# Mutating a nanobody against a bacterial flavodoxin-like protein

The target was a bacterial flavodoxin-like domain-containing protein.

Target sequence: MKVLIIYHSEHHGNTEKIAKVISSALDAELIKSQNIDIDNVDQYDLIGFGSGIYHGSFHQDVHSFIDTLPEQVGKKSFVFSTTGSKAYSARAHETFKSKLKEKGFEVIGEFSCLGFDTALSSEGINKGRPNAEDLKAAKEFAKGLKYL

Starting nanobody, numbered sequentially: EVQLVESGGGLVQPGGSLRLSCAASGFTISDYFMSWVRQAPGKGLEWIGRISKRGNTYYNPSLKSLVTISRDNSKNTLYLQMNSLRAEDTATYYCAKTDYGLLSFKPQRSDFDYWGQGTTVTVSS

The predicted pose of the binder on its target:
């Protein structure tokens, strides 16, 4: 089973930390959204999409990649995020999952955790997140995907 | 202690083939993602490809038809087969180890946990 993870990660590397843990657990290839130079995902059996939450949404780079893909009938996917507040992640996940389903993906799981966020002040919120417990939760989430 | 030792470089003619080896010690090669990376004289690093823990191979699209990555777990050795070599393939070739499969076509040395010393391939008529 070949797994690909496409993710956007900000200056603090919050989403990248989660993506690396999931990659190690799933034996997955990782691509930063800024470095995408593939135009199809045919060789992969499972595709993960990760992002920070920006104005209640996943980053536009991840959205734009979905727009470039041909129809993906029945291809399995999962989503994950890091967020300054979990109140915002649920809406962003529902919107992005709907976009994946419209492209033909089957969404088999989702994960989110807090991340260090300096959007409103240099001191920020959630300092130290994702932490070791968050990484452990991401690992357990990824292990659960193997049985679906 | 972790060591990676590349070998098999040398002078080849354009159109030729060459197989590079990377002997690993201090860890089990199939427990990690193993990559081949090269650096042409005066250029930055260029990612060639990767073999995953399960043995799945991934390649730089610009090199996909020219290279094959394999490993022999009983010898704890990674291989790079190169065919139809061109002058632009002249470079120092490195193997490198990570816990995860971060893809960057222009990697930095800090993207990998350990690097070998490299083996030099010169493609010249």
């Amino acid at each position: 089973m070949k797994v690909l993870i496409i993710y956007h990660s900000e200056h603090h590397g919050n989403t990248e930390k989660i993506a690396k843990v999931i990659s190690s657990a799933l034996d997955a290839e990782l691509i930063k959204s800024q470095n995408i130079d593939i135009d199809n995902v045919d060789q992969y059996d499972l595709i993960g999409f990760g992002s920070g939450i920006y104005h209640g949404s996943f980053h536009q780079d991840v959205h734009s990649f979905i727009d470039t893909l041909p129809e993906q009938v029945g291809k399995k996917s999962f989503v994950f995020s890091t967020t300054g507040s979990k109140a915002y992640s649920a809406r962003a996940h529902e919107t992005f999952k709907s976009k994946l389903k419209e492209k033909g993906f089957e969404v088999i799981g989702e994960f989110s955790c807090l991340g260090f966020d300096t959007a409103l002040s240099s001191e920020g919120i959630n300092k130290g997140r994702p932490n070791a417990e968050d990484l452990k939760a991401a690992k357990e989430f990824a292990k659960g995907l193997k049985y679906l | 202690e972790v060591q990676l030792v590349e070998s098999g470089g040398g002078l080849v003619q354009p159109g030729g083939s060459l197989r590079l080896s990377c002997a690993a010690s201090g860890f089990t090669i199939s427990d990690y993602f193993m990559s081949w990376v090269r650096q042409a004289p005066g250029k930055g690093l260029e990612w060639i490809g990767r073999i995953s823990k399960r043995g799945n191979t991934y390649y730089n699209p610009s090199l996909k038809s020219l290279v094959t990555i394999s490993r022999d777990n009983s010898k704890n050795t990674l291989y790079l087969q190169m065919n139809s070599l061109r002058a632009e393939d002249t470079a120092t070739y490195y193997c490198a180890k990570t816990d995860y499969g971060l893809l960057s076509f222009k990697p930095q040395r800090s993207d990998f946990d350990y690097w070998g010393q490299g083996t030099t391939v010169t493609v010249s008529s």

Nothing was measured at the bench; all structures and effects on binding were computed.

## 1. Lysine 53 to asparagine

The first variant changed binder lysine 53, in CDR2, to asparagine. The lysine hydrogen-bonded to target Ser24 and, through its backbone, to target Asp27. In this binder, the mutation sharply reduced predicted binding. No reliable complex emerged, but asparagine was probably too short to reach Ser24.

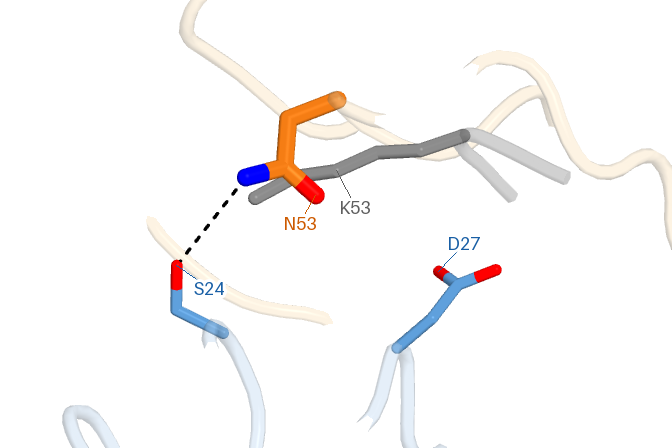
Binder lysine 53 to asparagine near target Ser24 and Asp27, with the old side chain gray, the new one orange and target residues blue. The close-ups each come from a single predicted structure, whose polar contacts are dashed; the text counts only contacts that most of the models share.

## 2. Serine 52 to arginine, phenylalanine 105 to tyrosine

Binder Ser52 (CDR2) hydrogen-bonded to target Asp27, while binder Phe105 (CDR3) rested against target Asp37. Changing them to arginine and tyrosine was expected to weaken the complex greatly. The binder could not be placed with confidence. Arginine may have crowded the serine's site, although the mutations were not separated.

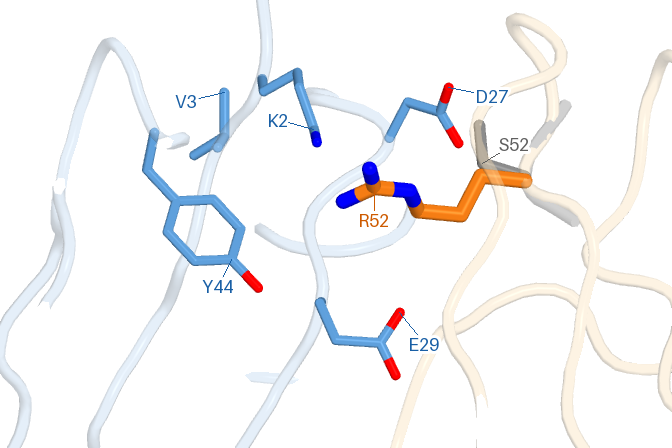
Binder serine 52 to arginine, with target Lys2, Val3, Asp27, Glu29 and Tyr44.

## 3. Lysine 53 to leucine

Leucine replaced binder Lys53, the hydrogen-bond partner of target Ser24 and Asp27. Adding this mutation made predicted binding much weaker and left the binding mode unresolved. Leucine's side chain cannot hydrogen-bond, so together with the asparagine result, this suggested a need for both reach and a polar tip.

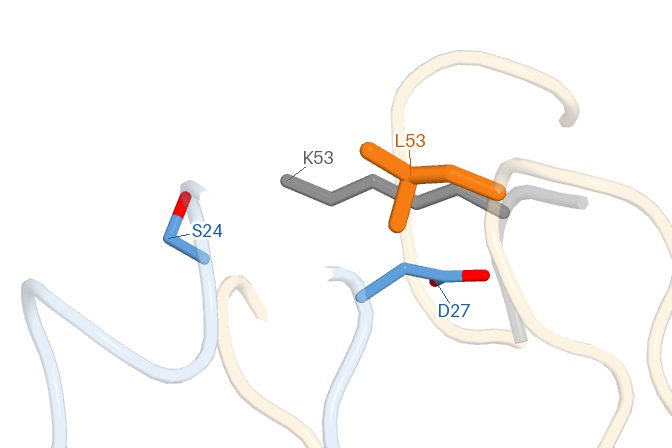
Binder lysine 53 to leucine, with target Ser24 and Asp27.

## 4. Phenylalanine 33 to alanine

Binder Phe33, in CDR1, lay against target Asp27 and Ala28. Grafting alanine onto the baseline here severely loosened its modelled grip. No dependable structure resulted; a methyl group presumably could not cover the surface that the ring had buried.

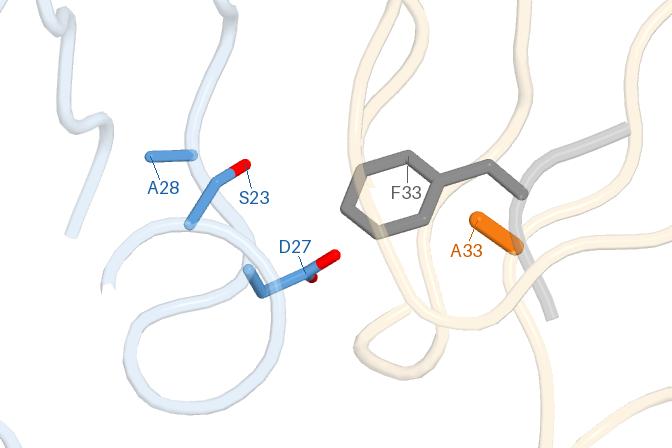
Binder phenylalanine 33 to alanine, with target Ser23, Asp27 and Ala28.

## 5. Glycine 101 to serine

The backbone of binder Gly101, in CDR3, hydrogen-bonded to target Ser23 and the main chain of target Leu30. The serine mutant was predicted to bind far less avidly than the baseline. Its placement was uncertain, but such a close backbone approach may have left no room for a side chain.

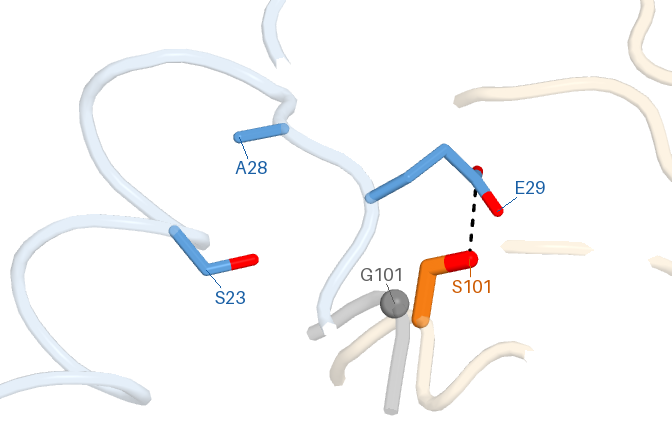
Binder glycine 101 to serine, with target Ser23, Ala28 and Glu29.

## 6. Aspartate 99 to glycine

Binder Asp99, in CDR3, hydrogen-bonded through its backbone to target Ser24. In this binder, glycine reduced predicted binding. It only grazed Ser24, and packing was lost between binder Phe33 and target Ala28 and between binder Leu102 and target Leu30. Added flexibility may have unsettled the loop.

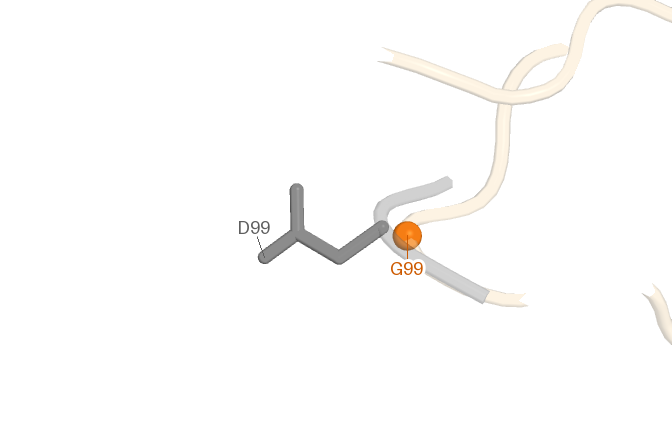
Binder aspartate 99 to glycine, with no target residue near enough to draw.

## 7. Serine 52 to histidine

Histidine replaced binder Ser52, which hydrogen-bonded to target Asp27. This mutation was expected to weaken the complex drastically, and it yielded no credible bound arrangement. Like the arginine-containing variant, it suggested that the site could not accommodate bulk.

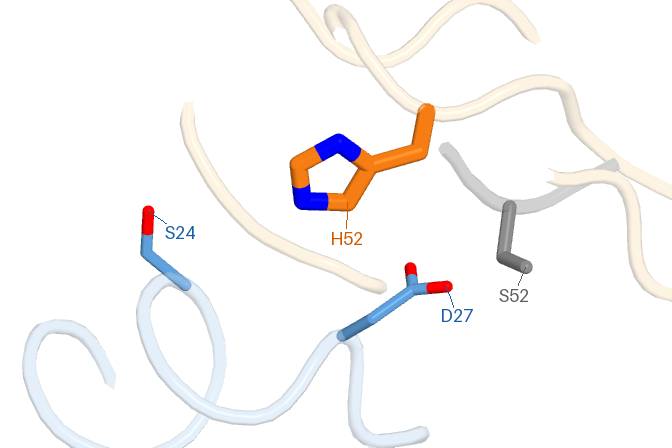
Binder serine 52 to histidine, with target Ser24 and Asp27.

## 8. Tyrosine 100 to glutamate

Binder Tyr100, in CDR3, packed against target Lys20 and Leu30 and hydrogen-bonded to that lysine. Introducing glutamate made computed binding much weaker. It formed no salt bridge with Lys20 and merely brushed target Ser23. CDR2 gained hydrogen bonds, but binder Phe33 lost its packing and binder Lys53 lost a bond to target Ser24. The ring's packing apparently mattered more than a complementary charge.

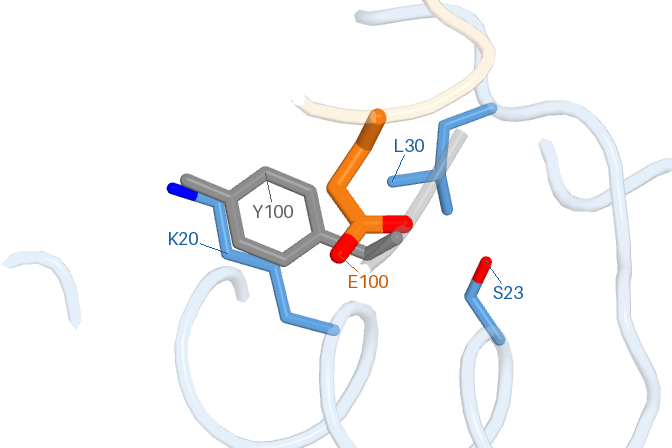
Binder tyrosine 100 to glutamate, with target Lys20, Ser23 and Leu30.

## 9. Arginine 54 to glycine, leucine 102 to proline

Binder Arg54 (CDR2) met target Asp27 through a salt bridge, packing and a backbone hydrogen bond. It also bonded to the backbone of target Leu26 and sat near the like-charged target Lys146. Binder Leu102 (CDR3) leaned on target Leu30. Grafting glycine and proline onto the baseline loosened its predicted grip.

Gly54 kept only the backbone bond to Asp27, and Pro102 skimmed target Glu29 and Leu30. Binder Phe33 and Asn56 lost packing with target Ala28 and Lys2, respectively. Proline may have distorted CDR3, but neither mutation was tested alone.

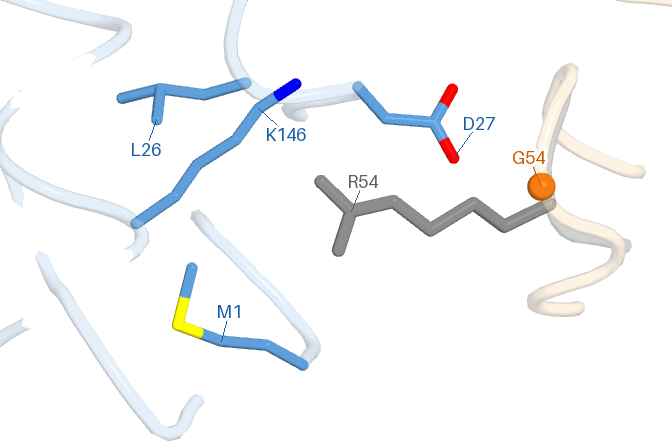
Binder arginine 54 to glycine, with target Met1, Leu26, Asp27 and Lys146.

## 10. Serine 52 to threonine, tyrosine 100 to leucine

Binder Ser52 bonded to target Asp27, and binder Tyr100 covered target Lys20 and Leu30. The threonine and leucine double mutant was predicted to bind far less avidly than the baseline, with no trustworthy geometry. Threonine's extra methyl group, the missing aromatic ring or both could have been responsible.

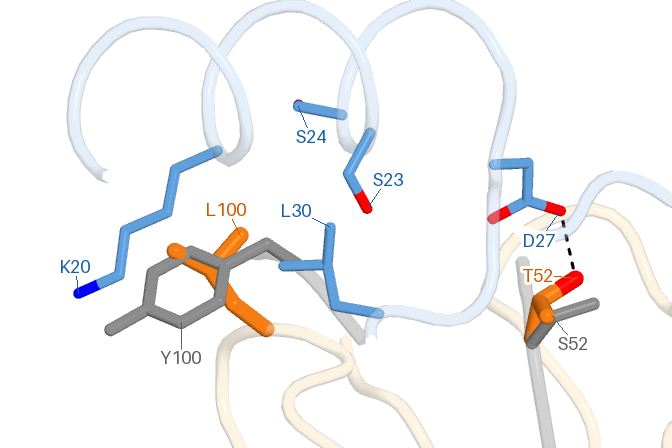
Binder tyrosine 100 to leucine and serine 52 to threonine, with target Lys20, Ser23, Ser24, Asp27 and Leu30.

## 11. Phenylalanine 33 to lysine

Lysine replaced binder Phe33, whose ring contacted target Asp27 and Ala28. In this binder, the change greatly reduced modelled binding, and no convincing complex formed. Despite nearby acidic residues, positive charge seemed no substitute for a broad hydrophobic face.

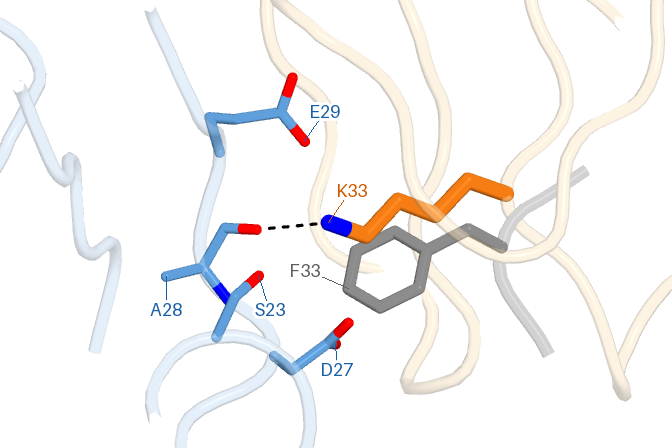
Binder phenylalanine 33 to lysine, with target Ser23, Asp27, Ala28 and Glu29.

## 12. Threonine 57 to leucine

Binder Thr57, in CDR2, made only glancing contact with target Lys2. Changing it to leucine was expected to strengthen the complex, and this variant replaced the starting design as the baseline. Leu57 remained just as peripheral, while binder Lys53 gained packing against target Asp27. Leucine's own contacts did not explain the gain, which may have been indirect.

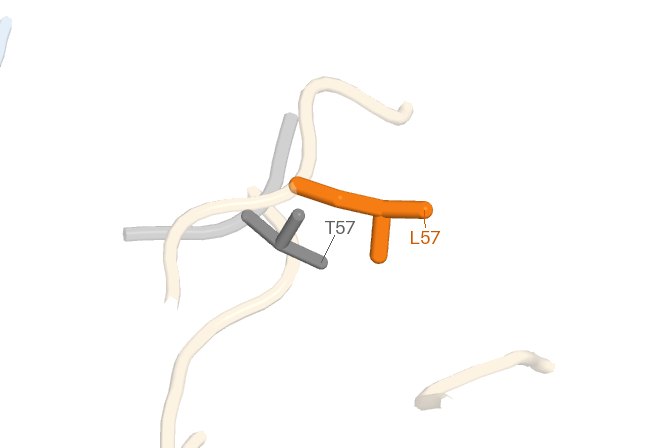
Binder threonine 57 to leucine, with no target residue close enough to show.

## 13. Tyrosine 58 to arginine, aspartate 99 to asparagine

In the new baseline, binder Tyr58 (CDR2) rested on target Glu29, and binder Asp99 hydrogen-bonded to target Ser24. Adding arginine and asparagine made predicted binding much weaker.

Arg58 gained a salt bridge to Glu29, Asn99 kept the Ser24 bonds, and binder Phe105 picked up target Asp37. However, binder Lys53 lost its packing on target Asp27, and binder Asn56 lost contacts with target Met1 and Lys2. Disturbance of CDR2 may have outweighed the salt bridge, though either mutation could have caused it.

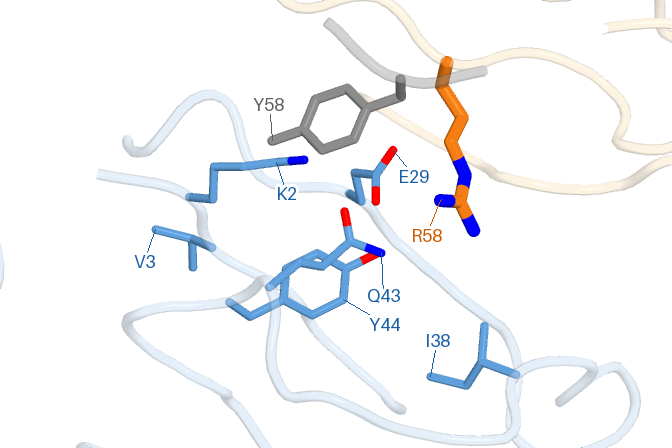
Binder tyrosine 58 to arginine, with target Lys2, Val3, Glu29, Ile38, Gln43 and Tyr44.

## 14. Arginine 54 to glycine, threonine 98 to serine

Binder Arg54 now packed against target Asp27 and bonded to it through the backbone; binder Thr98 (CDR3) had no consistent target contact. Grafting glycine and serine onto the baseline improved its computed grip, and both were carried forward.

Gly54 retained the backbone bond, and Ser98 still lacked a steady partner, so the contacts offered no clear explanation. The arginine side chain appeared dispensable, making proline the likelier problem in variant 9, but neither mutation here could be credited alone.

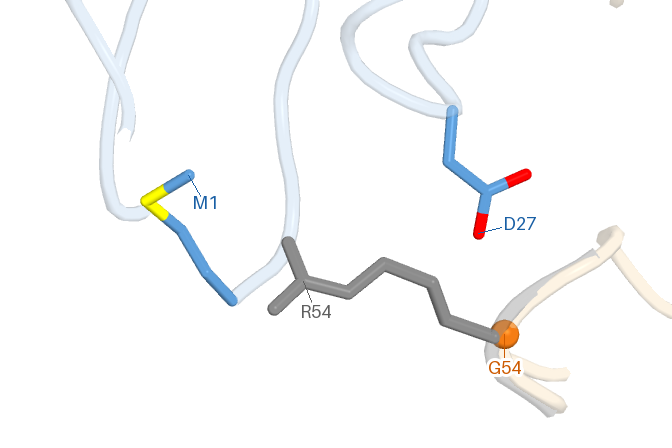
Binder arginine 54 to glycine, with target Met1 and Asp27.

## 15. Leucine 102 to phenylalanine

Binder Leu102 sat against target Leu30 and Lys32. The phenylalanine mutant was predicted to bind about as avidly as the baseline and was not kept. The ring additionally reached target Tyr7 and Lys20, and binder Tyr58 and Phe105 gained contacts. Those gains were perhaps offset as binder Phe33 released target Asp27 and binder Lys53 lost its bonds to target Ser24.

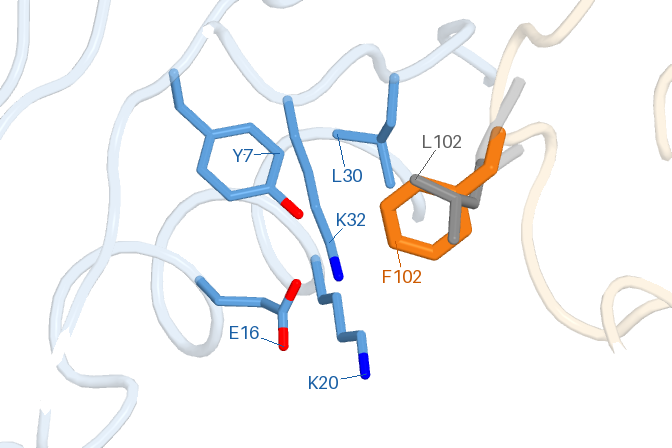
Binder leucine 102 to phenylalanine, with target Tyr7, Glu16, Lys20, Leu30 and Lys32.

## 16. Leucine 103 to glutamine

Binder Leu103, in CDR3, paired its backbone with that of target Leu30 and packed against target Ile31. In this binder, glutamine boosted predicted binding and was kept. It preserved these interactions, while binder Lys53 gained packing on target Ser24. A polar tip may have suited a partly exposed site, though the local contacts did not establish why.

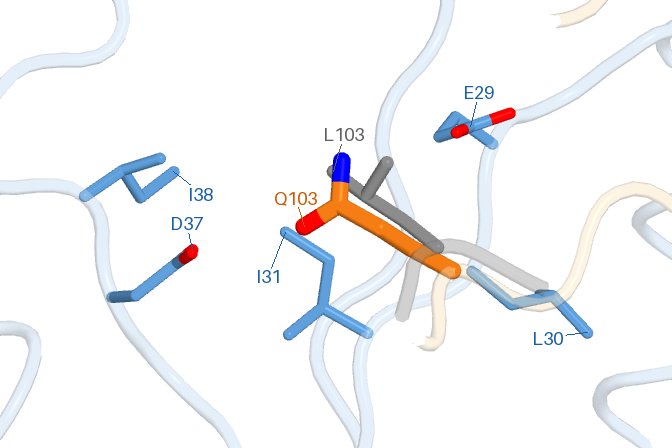
Binder leucine 103 to glutamine, with target Glu29, Leu30, Ile31, Asp37 and Ile38.

## Final design and target preferences

Variant 16 was the best design, predicted to bind far better than the start. It combined arginine 54 to glycine, threonine 57 to leucine, threonine 98 to serine and leucine 103 to glutamine.

Final sequence: EVQLVESGGGLVQPGGSLRLSCAASGFTISDYFMSWVRQAPGKGLEWIGRISKGGNLYYNPSLKSLVTISRDNSKNTLYLQMNSLRAEDTATYYCAKSDYGLQSFKPQRSDFDYWGQGTTVTVSS

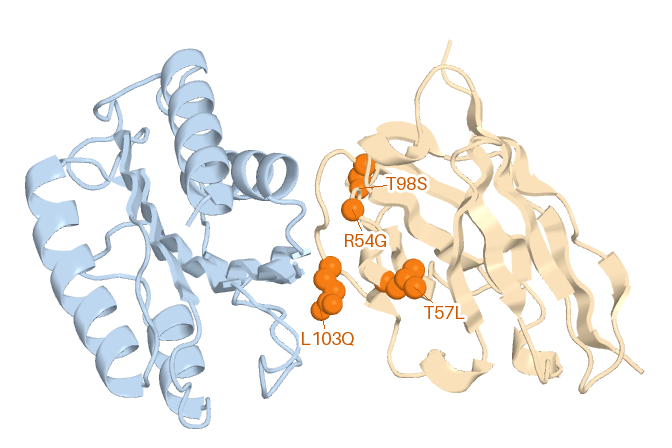
The final complex, with the target pale blue, the binder pale orange and the mutated side chains as orange spheres.

The predictions favored a binder that met target Ser24, Asp27 and Ala28 with an aromatic ring at position 33, a small serine at 52 and a long, polar-tipped lysine at 53. In CDR3, they favored Asp99 beside target Ser24, Tyr100 over target Lys20 and Leu30, and backbone pairing of Gly101 and residue 103 with target Leu30.

Predicted gains came around this core, from leucine at binder position 57, glutamine at 103, and glycine at 54 together with serine at 98. Position 102 accepted leucine or phenylalanine. The predictions disfavored enlarging binder residues 52 or 101, shortening 53, removing the rings at 33 or 100, and placing glycine at 99 or, less certainly, proline at 102. Every variant that traded an interface aromatic for a charged residue fared much worse in the model, even with an opposite charge nearby.